How can a small protein grip a surface that is greasy in one place and charged in another? The site considered here combines helix faces bearing leucine, alanine and tyrosine with nearby loops and helix ends that bring in arginine, lysine and histidine. A binder needs nonpolar side chains for the first kind of surface and well-placed polar or acidic ones for the second, all on one stable scaffold. The target is a bacterial DUF433 domain-containing protein, and the binder is a minibinder of 91 residues. Every structure here is modelled, and every verdict on binding comes from a computed judgement of the interface, not from a measurement.

Target sequence: MVASIDIGTLITRDPKLHSGRPIIAGTGTSVGRIAALYKQGYSAEEIAADKPHLTLVQIYAALTYYHANQAEIDTDLAEEQAAYEELAALHYSKQHQQ

Starting binder sequence: MKFKENKYGVPFRQLRFKIPKGETEEEVLKRVADLPAVILDFDQGIDEMVFLAPEDDAKEVIKEMEKNGLTLIRSYRVLFAENGLPVRVSQ

In silico complex, binder last:
Amino acid sequence: MVASIDIGTLITRDPKLHSGRPIIAGTGTSVGRIAALYKQGYSAEEIAADKPHLTLVQIYAALTYYHANQAEIDTDLAEEQAAYEELAALHYSKQHQQ
Amino acid sequence: MKFKENKYGVPFRQLRFKIPKGETEEEVLKRVADLPAVILDFDQGIDEMVFLAPEDDAKEVIKEMEKNGLTLIRSYRVLFAENGLPVRVSQ
Repeated sequence: MVASIDIGTLITRDPKLHSGRPIIAGTGTSVGRIAALYKQGYSAEEIAADKPHLTLVQIYAALTYYHANQAEIDTDLAEEQAAYEELAALHYSKQHQQ
Repeated sequence: MKFKENKYGVPFRQLRFKIPKGETEEEVLKRVADLPAVILDFDQGIDEMVFLAPEDDAKEVIKEMEKNGLTLIRSYRVLFAENGLPVRVSQ
């Protein structure tokens, strides 16, 4: 019997990782992180070169999920950006509260 | 392409650390939860975690991360693309 990979199993969720956001199965890498690099103009091959623990199959699975679920993943990225901006706001606020 | 600091003008650094072998993201984050840093990435296959932290806090963040068993590998200045995503500044 020859088994092929069910590509639907390559993306999963773990409530203990990334607040339950989609991840590449068996890793701690979120779909959002891969999508963010892609949106900056990196190819799947360039992403793989930067993340040697990931295969091209895993990266393409994340990109496929992103393209199929853009609104979800874009929301996840906006929440990440809000966290960076909140930290920046706290720093700005400390400078002006003295 | 235009790059900037964030909308508050606060510079950030990207900090890459080696974490103890076999530790989970959750275990590490619990130990460092009070630091002014946000996780950006976890490269589980090579036990490396990446954080963003304000430039002015980076020395203290690094010191505290190292007290908690993490080892600094690299530090980069970051700027932000127009869509708000962090972009590592190449030197």

In the starting model, the binder's Y8, V10 and F12 lie against a greasy helix stretch around the target's L87 and A88, while its D41 forms salt bridges with the target's K51. This is the first working design, and each mutant below is compared with the working design of its moment.

In which direction is L40→V, on binder strand 2, predicted to push binding?

Result: Nowhere; predicted binding stays put, and the working design is unchanged. L40 rests against the target's R33, whereas V40 only grazes H18, R33 and E80. Valine is a smaller nonpolar side chain, and the lost contact seems to cost little here.

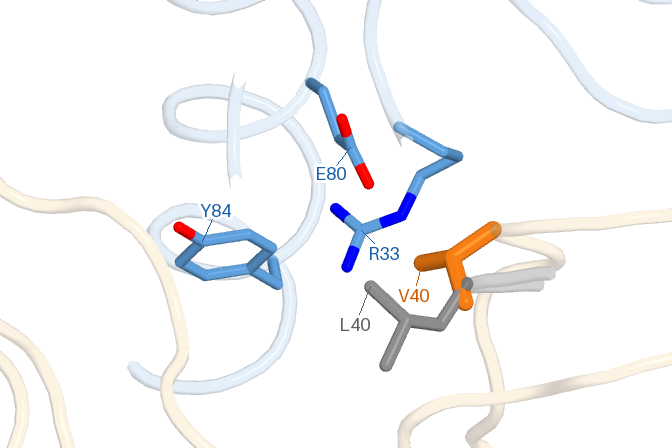
Close-up of L40→V with the target's R33, E80 and Y84; the old side chain is gray, the new one orange and the target's residues blue. Dashes in these pictures mark polar contacts in a single prediction; some don't hold up in repeat predictions, and the text doesn't count them.

Is tighter or looser binding predicted after F80→L on strand 4 together with L85→S on strand 5?

Result: Neither, really; the prediction is about level, and neither mutation is kept. Residue 80 touches the target's Y84 only lightly before and after, with L80 also brushing E85. L85 lies against the target's A36, while S85 merely grazes Q40. Giving up that nonpolar contact appears tolerable in this pair.

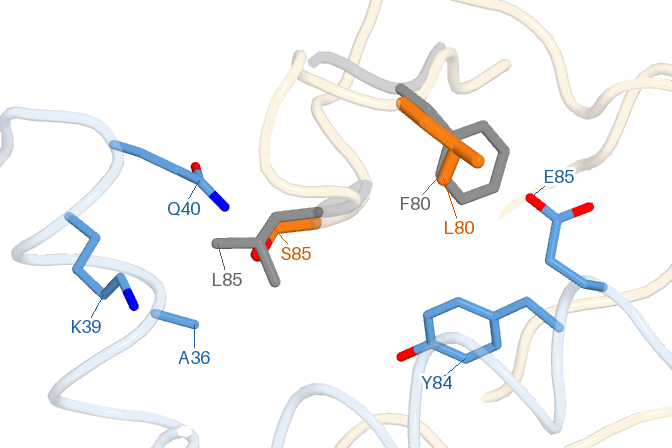
Close-up of F80→L and L85→S with the target's A36, K39, Q40, Y84 and E85.

Does F42→Y, on strand 2, leave predicted binding intact?

Result: Yes, essentially untouched, so the working design keeps F42. The phenylalanine lightly touches the target's G28 and T29; Y42 instead rests on L17 and pairs backbone to backbone with T29. The binder's D41 also gains a salt bridge with the target's R33, and its D56 a hydrogen bond to Q95. The contacts don't explain why these additions bring no predicted gain.

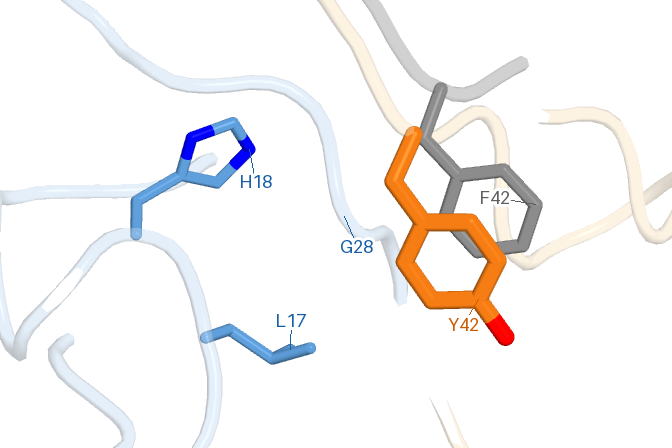
Close-up of F42→Y with the target's L17, H18 and G28.

Might the D41→E mutant, altered on strand 2, be expected to bind the target more poorly?

Result: No; predicted binding is similar, and D41 stays. The aspartate lies against the target's R33 and forms a salt bridge with K51. E41 keeps both contacts and adds a salt bridge with R33. Both side chains carry a negative charge, which probably explains why the swap is tolerated.

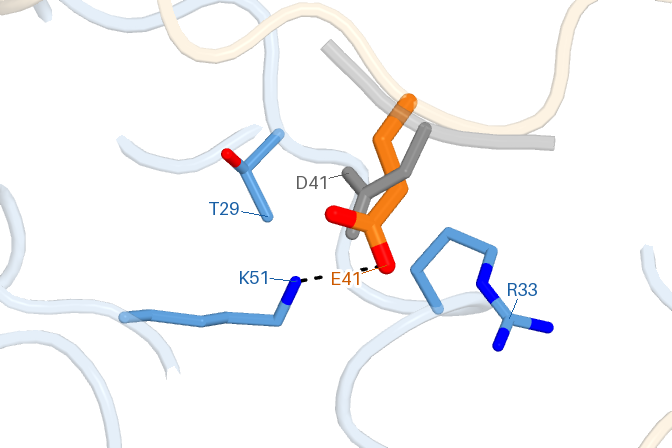
Close-up of D41→E with the target's T29, R33 and K51.

Had the working design carried G45→S and N83→D, both in loops, would the binder be predicted to hold the target more firmly?

Result: Yes, more firmly, and both mutations are carried forward. G45 has no lasting contact, while S45 lightly touches the target's G26, T27 and H53. N83 brushes Q81; D83 brushes Q81 and K39, where its negative charge may suit the lysine. The binder's D56 also gains a hydrogen bond to the target's Q95. The mutations come together, so neither can claim the gain.

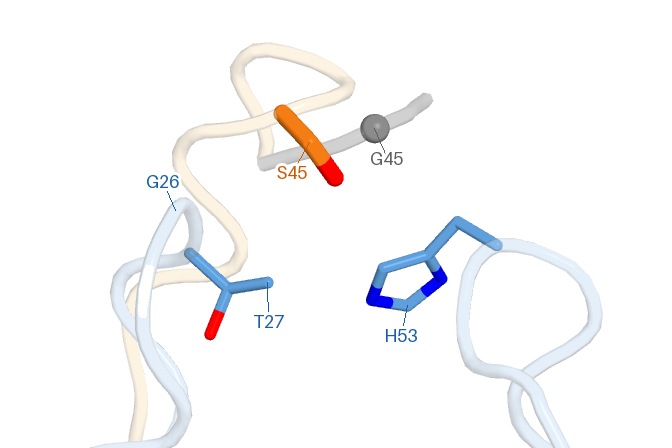
Close-up of G45→S with the target's G26, T27 and H53.

True or false: the mutant with L40→K on strand 2 and Q44→P in the loop after it is predicted to bind less tightly than the working design.

Result: False; it is predicted to bind more tightly, and both mutations are kept. K40 still lies against the target's R33, though two positive charges now sit close together. Q44 rests on the target's T27, while P44 rests on L17, a nonpolar pairing that may help. The binder's D43 gains contact with G28, including a hydrogen bond to its backbone, but D41 loses its contacts with R33 and K51 in this model. The pair doesn't show which mutation matters.

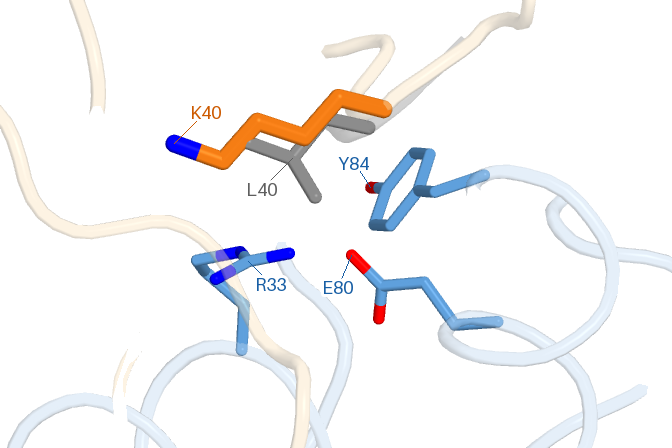
Close-up of L40→K with the target's R33, E80 and Y84.

In which direction is R16→L, on strand 1, predicted to push binding?

Result: Upward, and L16 joins the working design. R16 places a positive charge near the target's K51; L16 has no lasting contact with the target. Since this mutation is made alone, relief of that like-charge repulsion is a reasonable inference. The binder's D43 also comes to rest on the target's T27.

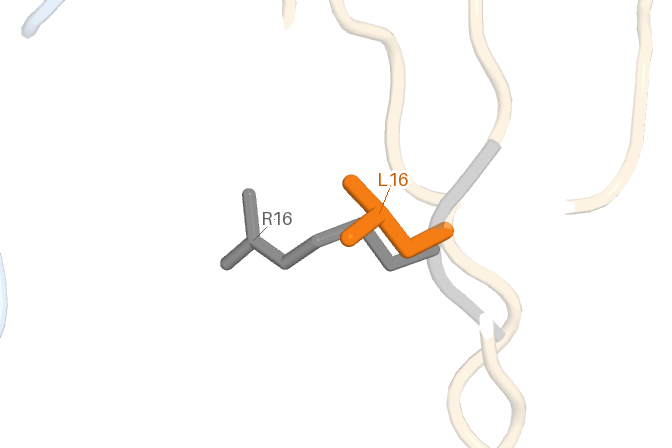
Close-up of R16→L, with no target residue close enough to be drawn.

Is tighter or looser binding predicted after D41→W on strand 2, A81→H on strand 4 and D83→L in the loop that follows?

Result: Looser, by a wide margin, so all three are dropped. In the working design, D41 lies against the target's R33 and forms a salt bridge with it, A81 rests on Q40, and D83 lightly touches A36, Q40 and Q81. The mutant has no reliably modelled placement, so its new contacts can't be read. Tryptophan can't replace the aspartate's negative charge, but the trio doesn't isolate that loss.

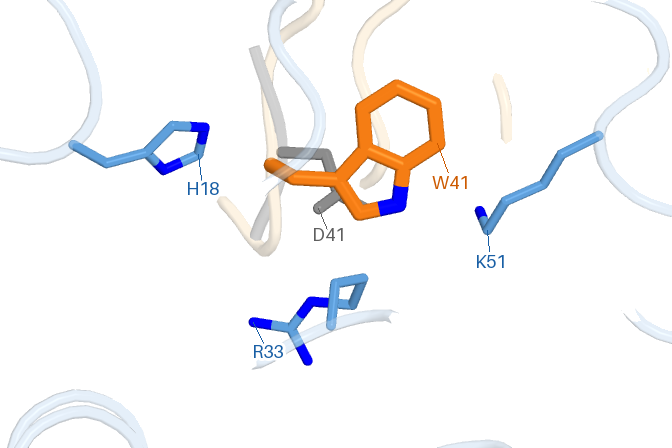
Close-up of D41→W with the target's H18, R33 and K51.

Does G84→S, at strand 5, leave predicted binding intact?

Result: No, it impairs it severely, and G84 stays. The glycine lightly touches the target's Q81 and Y84, while S84 has no lasting contact. Around it, the binder's A81, L85 and P86 lose their contacts with the target's Q40, E80 and Y84 respectively, although N6 and F12 gain contact with Y84. Even serine's small side chain may be too much where glycine has none.

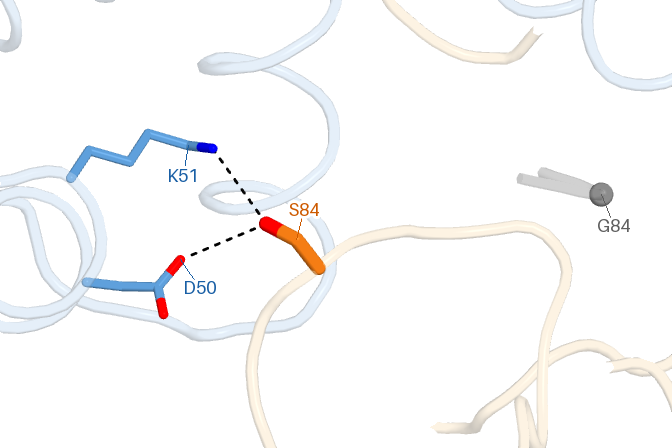
Close-up of G84→S with the old binder laid onto the new pose and the target's D50 and K51 drawn.

Might the mutant with L52→A on strand 3 and F80→L on strand 4 be expected to bind the target more poorly?

Result: Yes, much poorer binding is predicted, and the working design keeps both original residues. L52 and F80 both lie against the target's Y84; A52 only grazes L87, and L80 only grazes Q81. The binder's V38 also loses Y84, and K40 loses R33, while F12 gains Y84. Alanine's small size may leave Y84 poorly covered, though the pair doesn't separate the two effects.

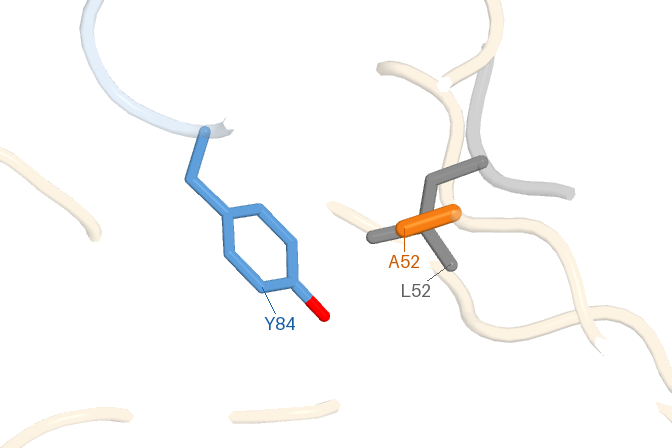
Close-up of L52→A with the target's Y84.

Had the working design carried P86→V, on strand 5, would the binder be predicted to hold the target more firmly?

Result: No, less firmly, and P86 remains. Both the proline and the valine rest on the target's Y84, so the direct contact doesn't explain the drop. Elsewhere the binder's N6, V38 and A81 lose contacts with the target's A88, A83 and Q40, while L85 gains A36 and K39, and V87 gains Q40. The contacts shift, but they don't show why the new arrangement is weaker.

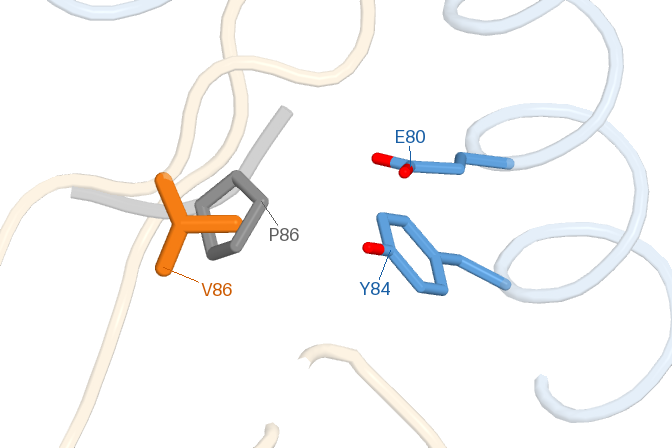
Close-up of P86→V with the target's E80 and Y84.

True or false: the mutant with M1→E in the opening loop, D41→W on strand 2 and P54→E on strand 3 is predicted to bind less tightly than the working design.

Result: True, far less tightly, and none of the three is kept. M1 grazes the target's Q40, D41 holds R33 through contact and a salt bridge, and P54 rests on L87 and H91. The mutant's pose is too uncertain to show what replaces them. Putting a charged glutamate where proline meets L87 looks unfavorable, but this can't be separated from the other changes.

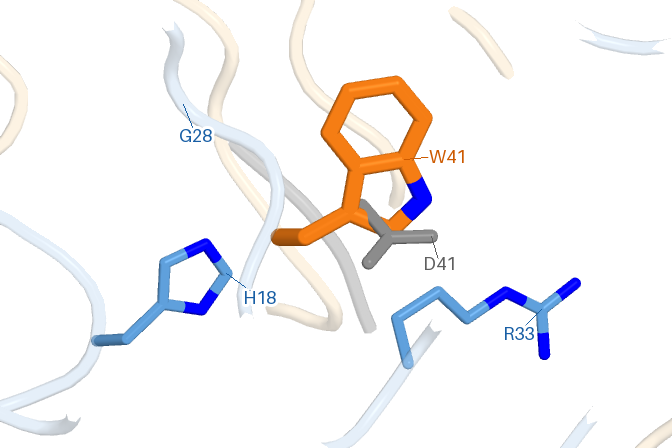
Close-up of D41→W with the target's H18, G28 and R33.

In which direction are V38→F on strand 2 and A53→V on strand 3 predicted to push binding?

Result: Downward, steeply, so both are rejected. V38 nestles against the target's A83, Y84 and L87; F38 meets E80 and A83 instead. A53 touches L87 lightly, and V53 has no lasting contact. The binder's P54 loses L87, and E25 loses its hydrogen bond to the backbone of H18. The larger side chains may not fit this close-set region, though the pair leaves open which one does the harm.

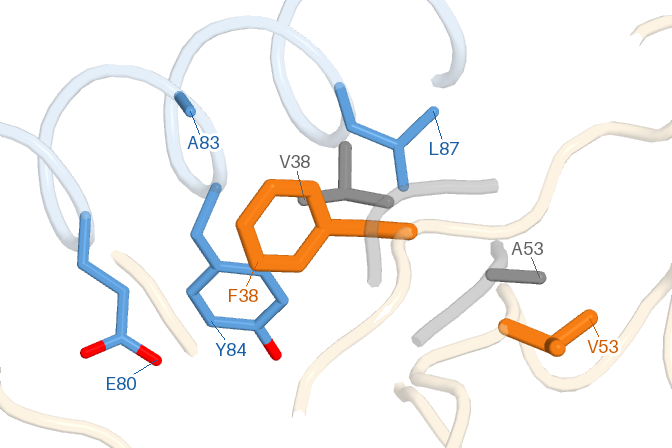
Close-up of V38→F and A53→V with the target's E80, A83, Y84 and L87.

Is tighter or looser binding predicted after D41→W on strand 2 and D83→L in the loop before strand 5?

Result: Much looser, and both aspartates stay. D41 offers contact and a salt bridge to the target's R33, while D83 brushes A36, Q40 and Q81. Again the mutant has no dependable pose. The same two mutations fail earlier alongside A81→H, so that histidine isn't needed for the predicted collapse. Both changes remove negative charge, which may matter near R33, but their separate effects remain unknown.

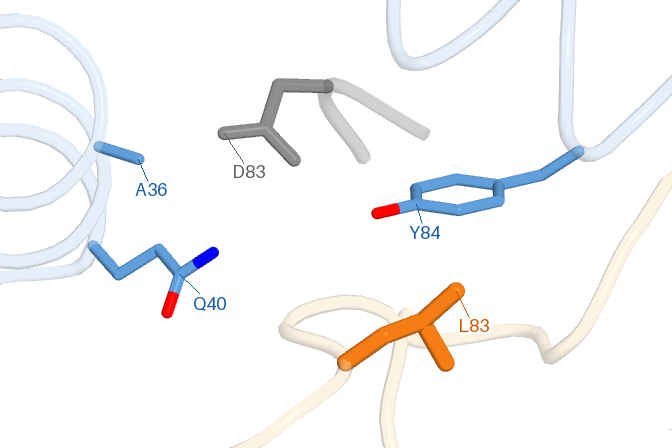
Close-up of D83→L, with the mutant laid onto the earlier design's pose and the target's A36, Q40 and Y84 drawn.

Does combining V10→T in a loop, E25→V on helix 1 and D41→M on strand 2 leave predicted binding intact?

Result: No, it impairs it badly, and all three are dropped. T10 keeps contact with the target's A88 and H91 but loses Y92. V25 can't make the hydrogen bond that E25's side chain gives to the backbone of H18. M41 only skims H18, G28 and R33, without the salt bridge to R33. Losing two acidic side chains is a plausible cause, but the trio doesn't apportion blame.

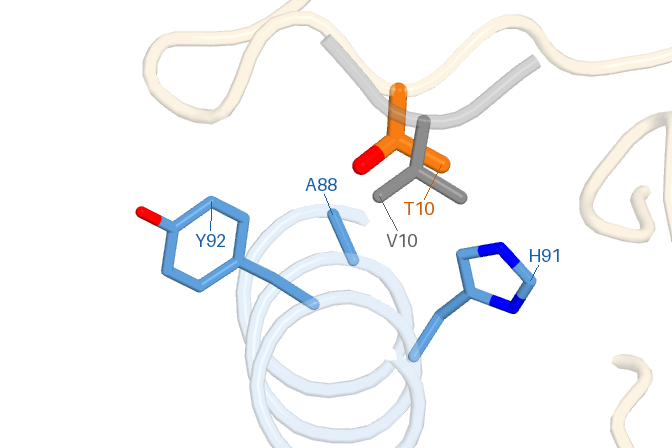
Close-up of V10→T with the target's A88, H91 and Y92.

Might the mutant with P36→L in a loop, L52→I on strand 3 and D56→E on helix 2 be expected to bind the target more poorly?

Result: No; it is predicted to bind better, and all three mutations are carried forward. P36 barely reaches the target's L87, whereas L36 lies against L87, L90, H91 and K94. I52 keeps L52's contact with Y84, and E56 keeps D56's contact with H91 and hydrogen bond to Q95. The new nonpolar contact at 36 is the clearest change, though the trio doesn't prove it is the cause.

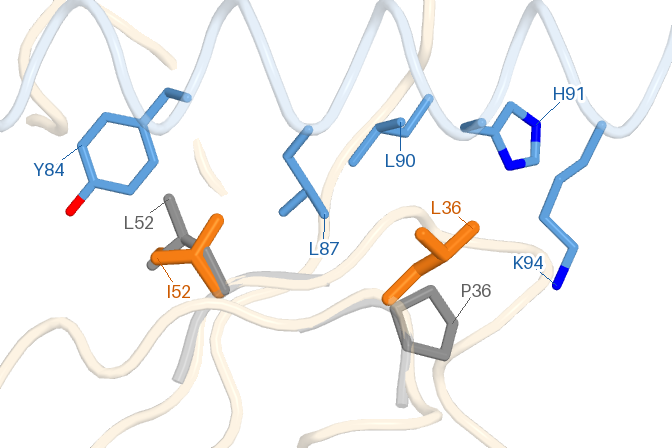
Close-up of P36→L and L52→I with the target's Y84, L87, L90, H91 and K94.

Had the working design carried S75→A, on strand 4, would the binder be predicted to hold the target more firmly?

Result: No, far less firmly, so S75 stays for now. The serine has no lasting contact with the target, and the mutant has no trustworthy pose. The contacts therefore offer no explanation.

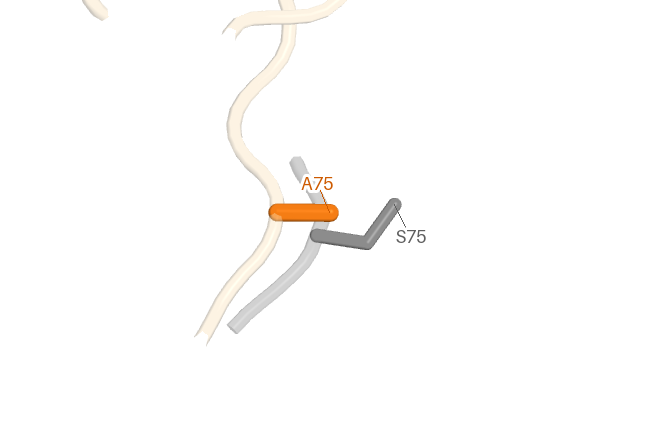
Close-up of S75→A, with the mutant laid onto the earlier design's pose and no target residue close enough to be drawn.

True or false: the mutant with D47→N on strand 3 and both S75→A and F80→L on strand 4 is predicted to bind less tightly than the working design.

Result: False; it is predicted to bind more tightly, and all three mutations are kept. Residues 47 and 75 have no lasting target contact before or after. F80 rests on the target's Y84, but L80 doesn't; the binder's F12 and L85 now meet Y84 instead, while L36 loses H91. The smaller leucine may make room for them. S75→A fails alone yet is accepted here, so its effect either depends on its companions or is unsteadily predicted.

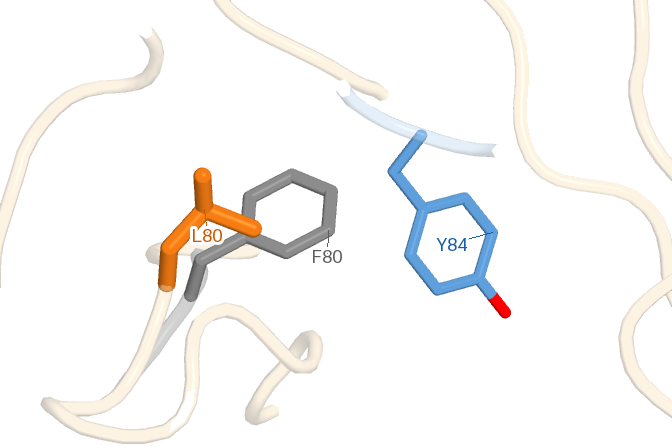
Close-up of F80→L with the target's Y84.

In which direction are F12→L on strand 1, I39→L on strand 2 and R74→K on strand 4 predicted to push binding?

Result: Downward, by a large margin, and the working design stands. F12 covers the target's Y84, L87 and A88, while L12 has no lasting contact. Residues 39 and 74 don't touch the target steadily in either version. The binder's K7 also loses its backbone hydrogen bond to E85. Loss of the broad aromatic ring is the most visible change, though the mutations aren't separated.

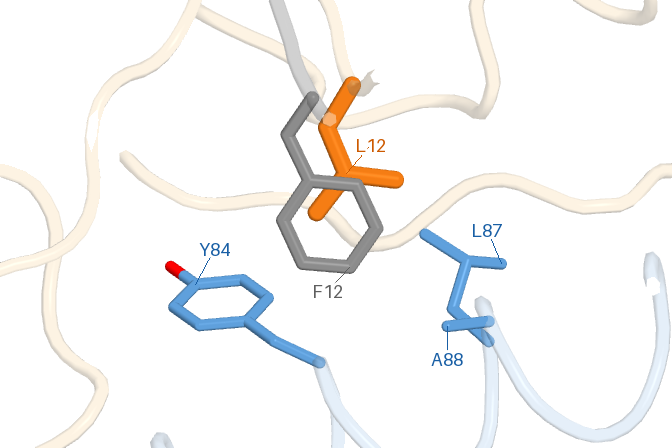
Close-up of F12→L with the target's Y84, L87 and A88.

Which design is the overall best? It is the one completed by D47→N, S75→A and F80→L, and it is predicted to bind far better than the starting design.

Final binder sequence: MKFKENKYGVPFRQLLFKIPKGETEEEVLKRVADLLAVIKDFDPSINEMVFIAPEEDAKEVIKEMEKNGLTLIRAYRVLLAEDGLPVRVSQ

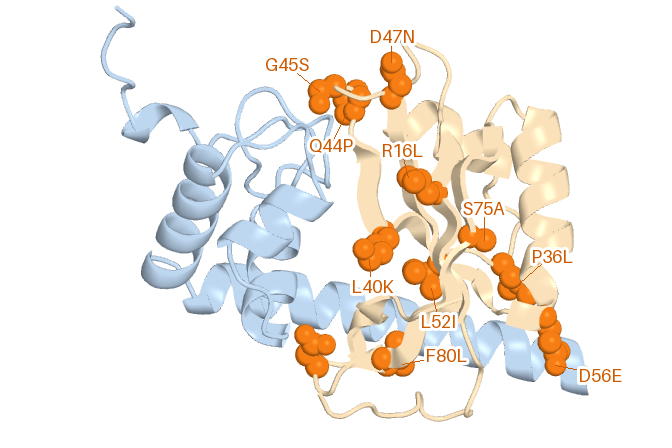
The whole final complex, with the target pale blue, the binder pale orange and the side chains that differ from the start shown as orange spheres.

What, then, does this target want from a binder? For the greasy helix surface around Y84, L87, A88 and H91, the predictions favor nonpolar and aromatic side chains: Y8, V10, F12, L36, V38, I52 and P54. Size seems to matter. Leucine at 12, phenylalanine at 38 and alanine at 52 all appear in failed mutants, though never alone, while isoleucine at 52 is accepted. Position 80 doesn't need its aromatic ring.

Near R33, the predictions favor an acid at 41. Glutamate serves about as well as aspartate, while tryptophan and methionine appear only in combinations that fail. E25 and D43 add polar contacts with the loops, reaching the backbones of H18 and G28. At 16, the lone change favors avoiding a positive charge near K51. K40 is no license to add more: it sits close to R33 and arrives together with P44.

On strand 5, G84 and P86 are best left alone, since each single change there weakens predicted binding. S75 calls for caution, because its two results disagree and no contact settles the matter.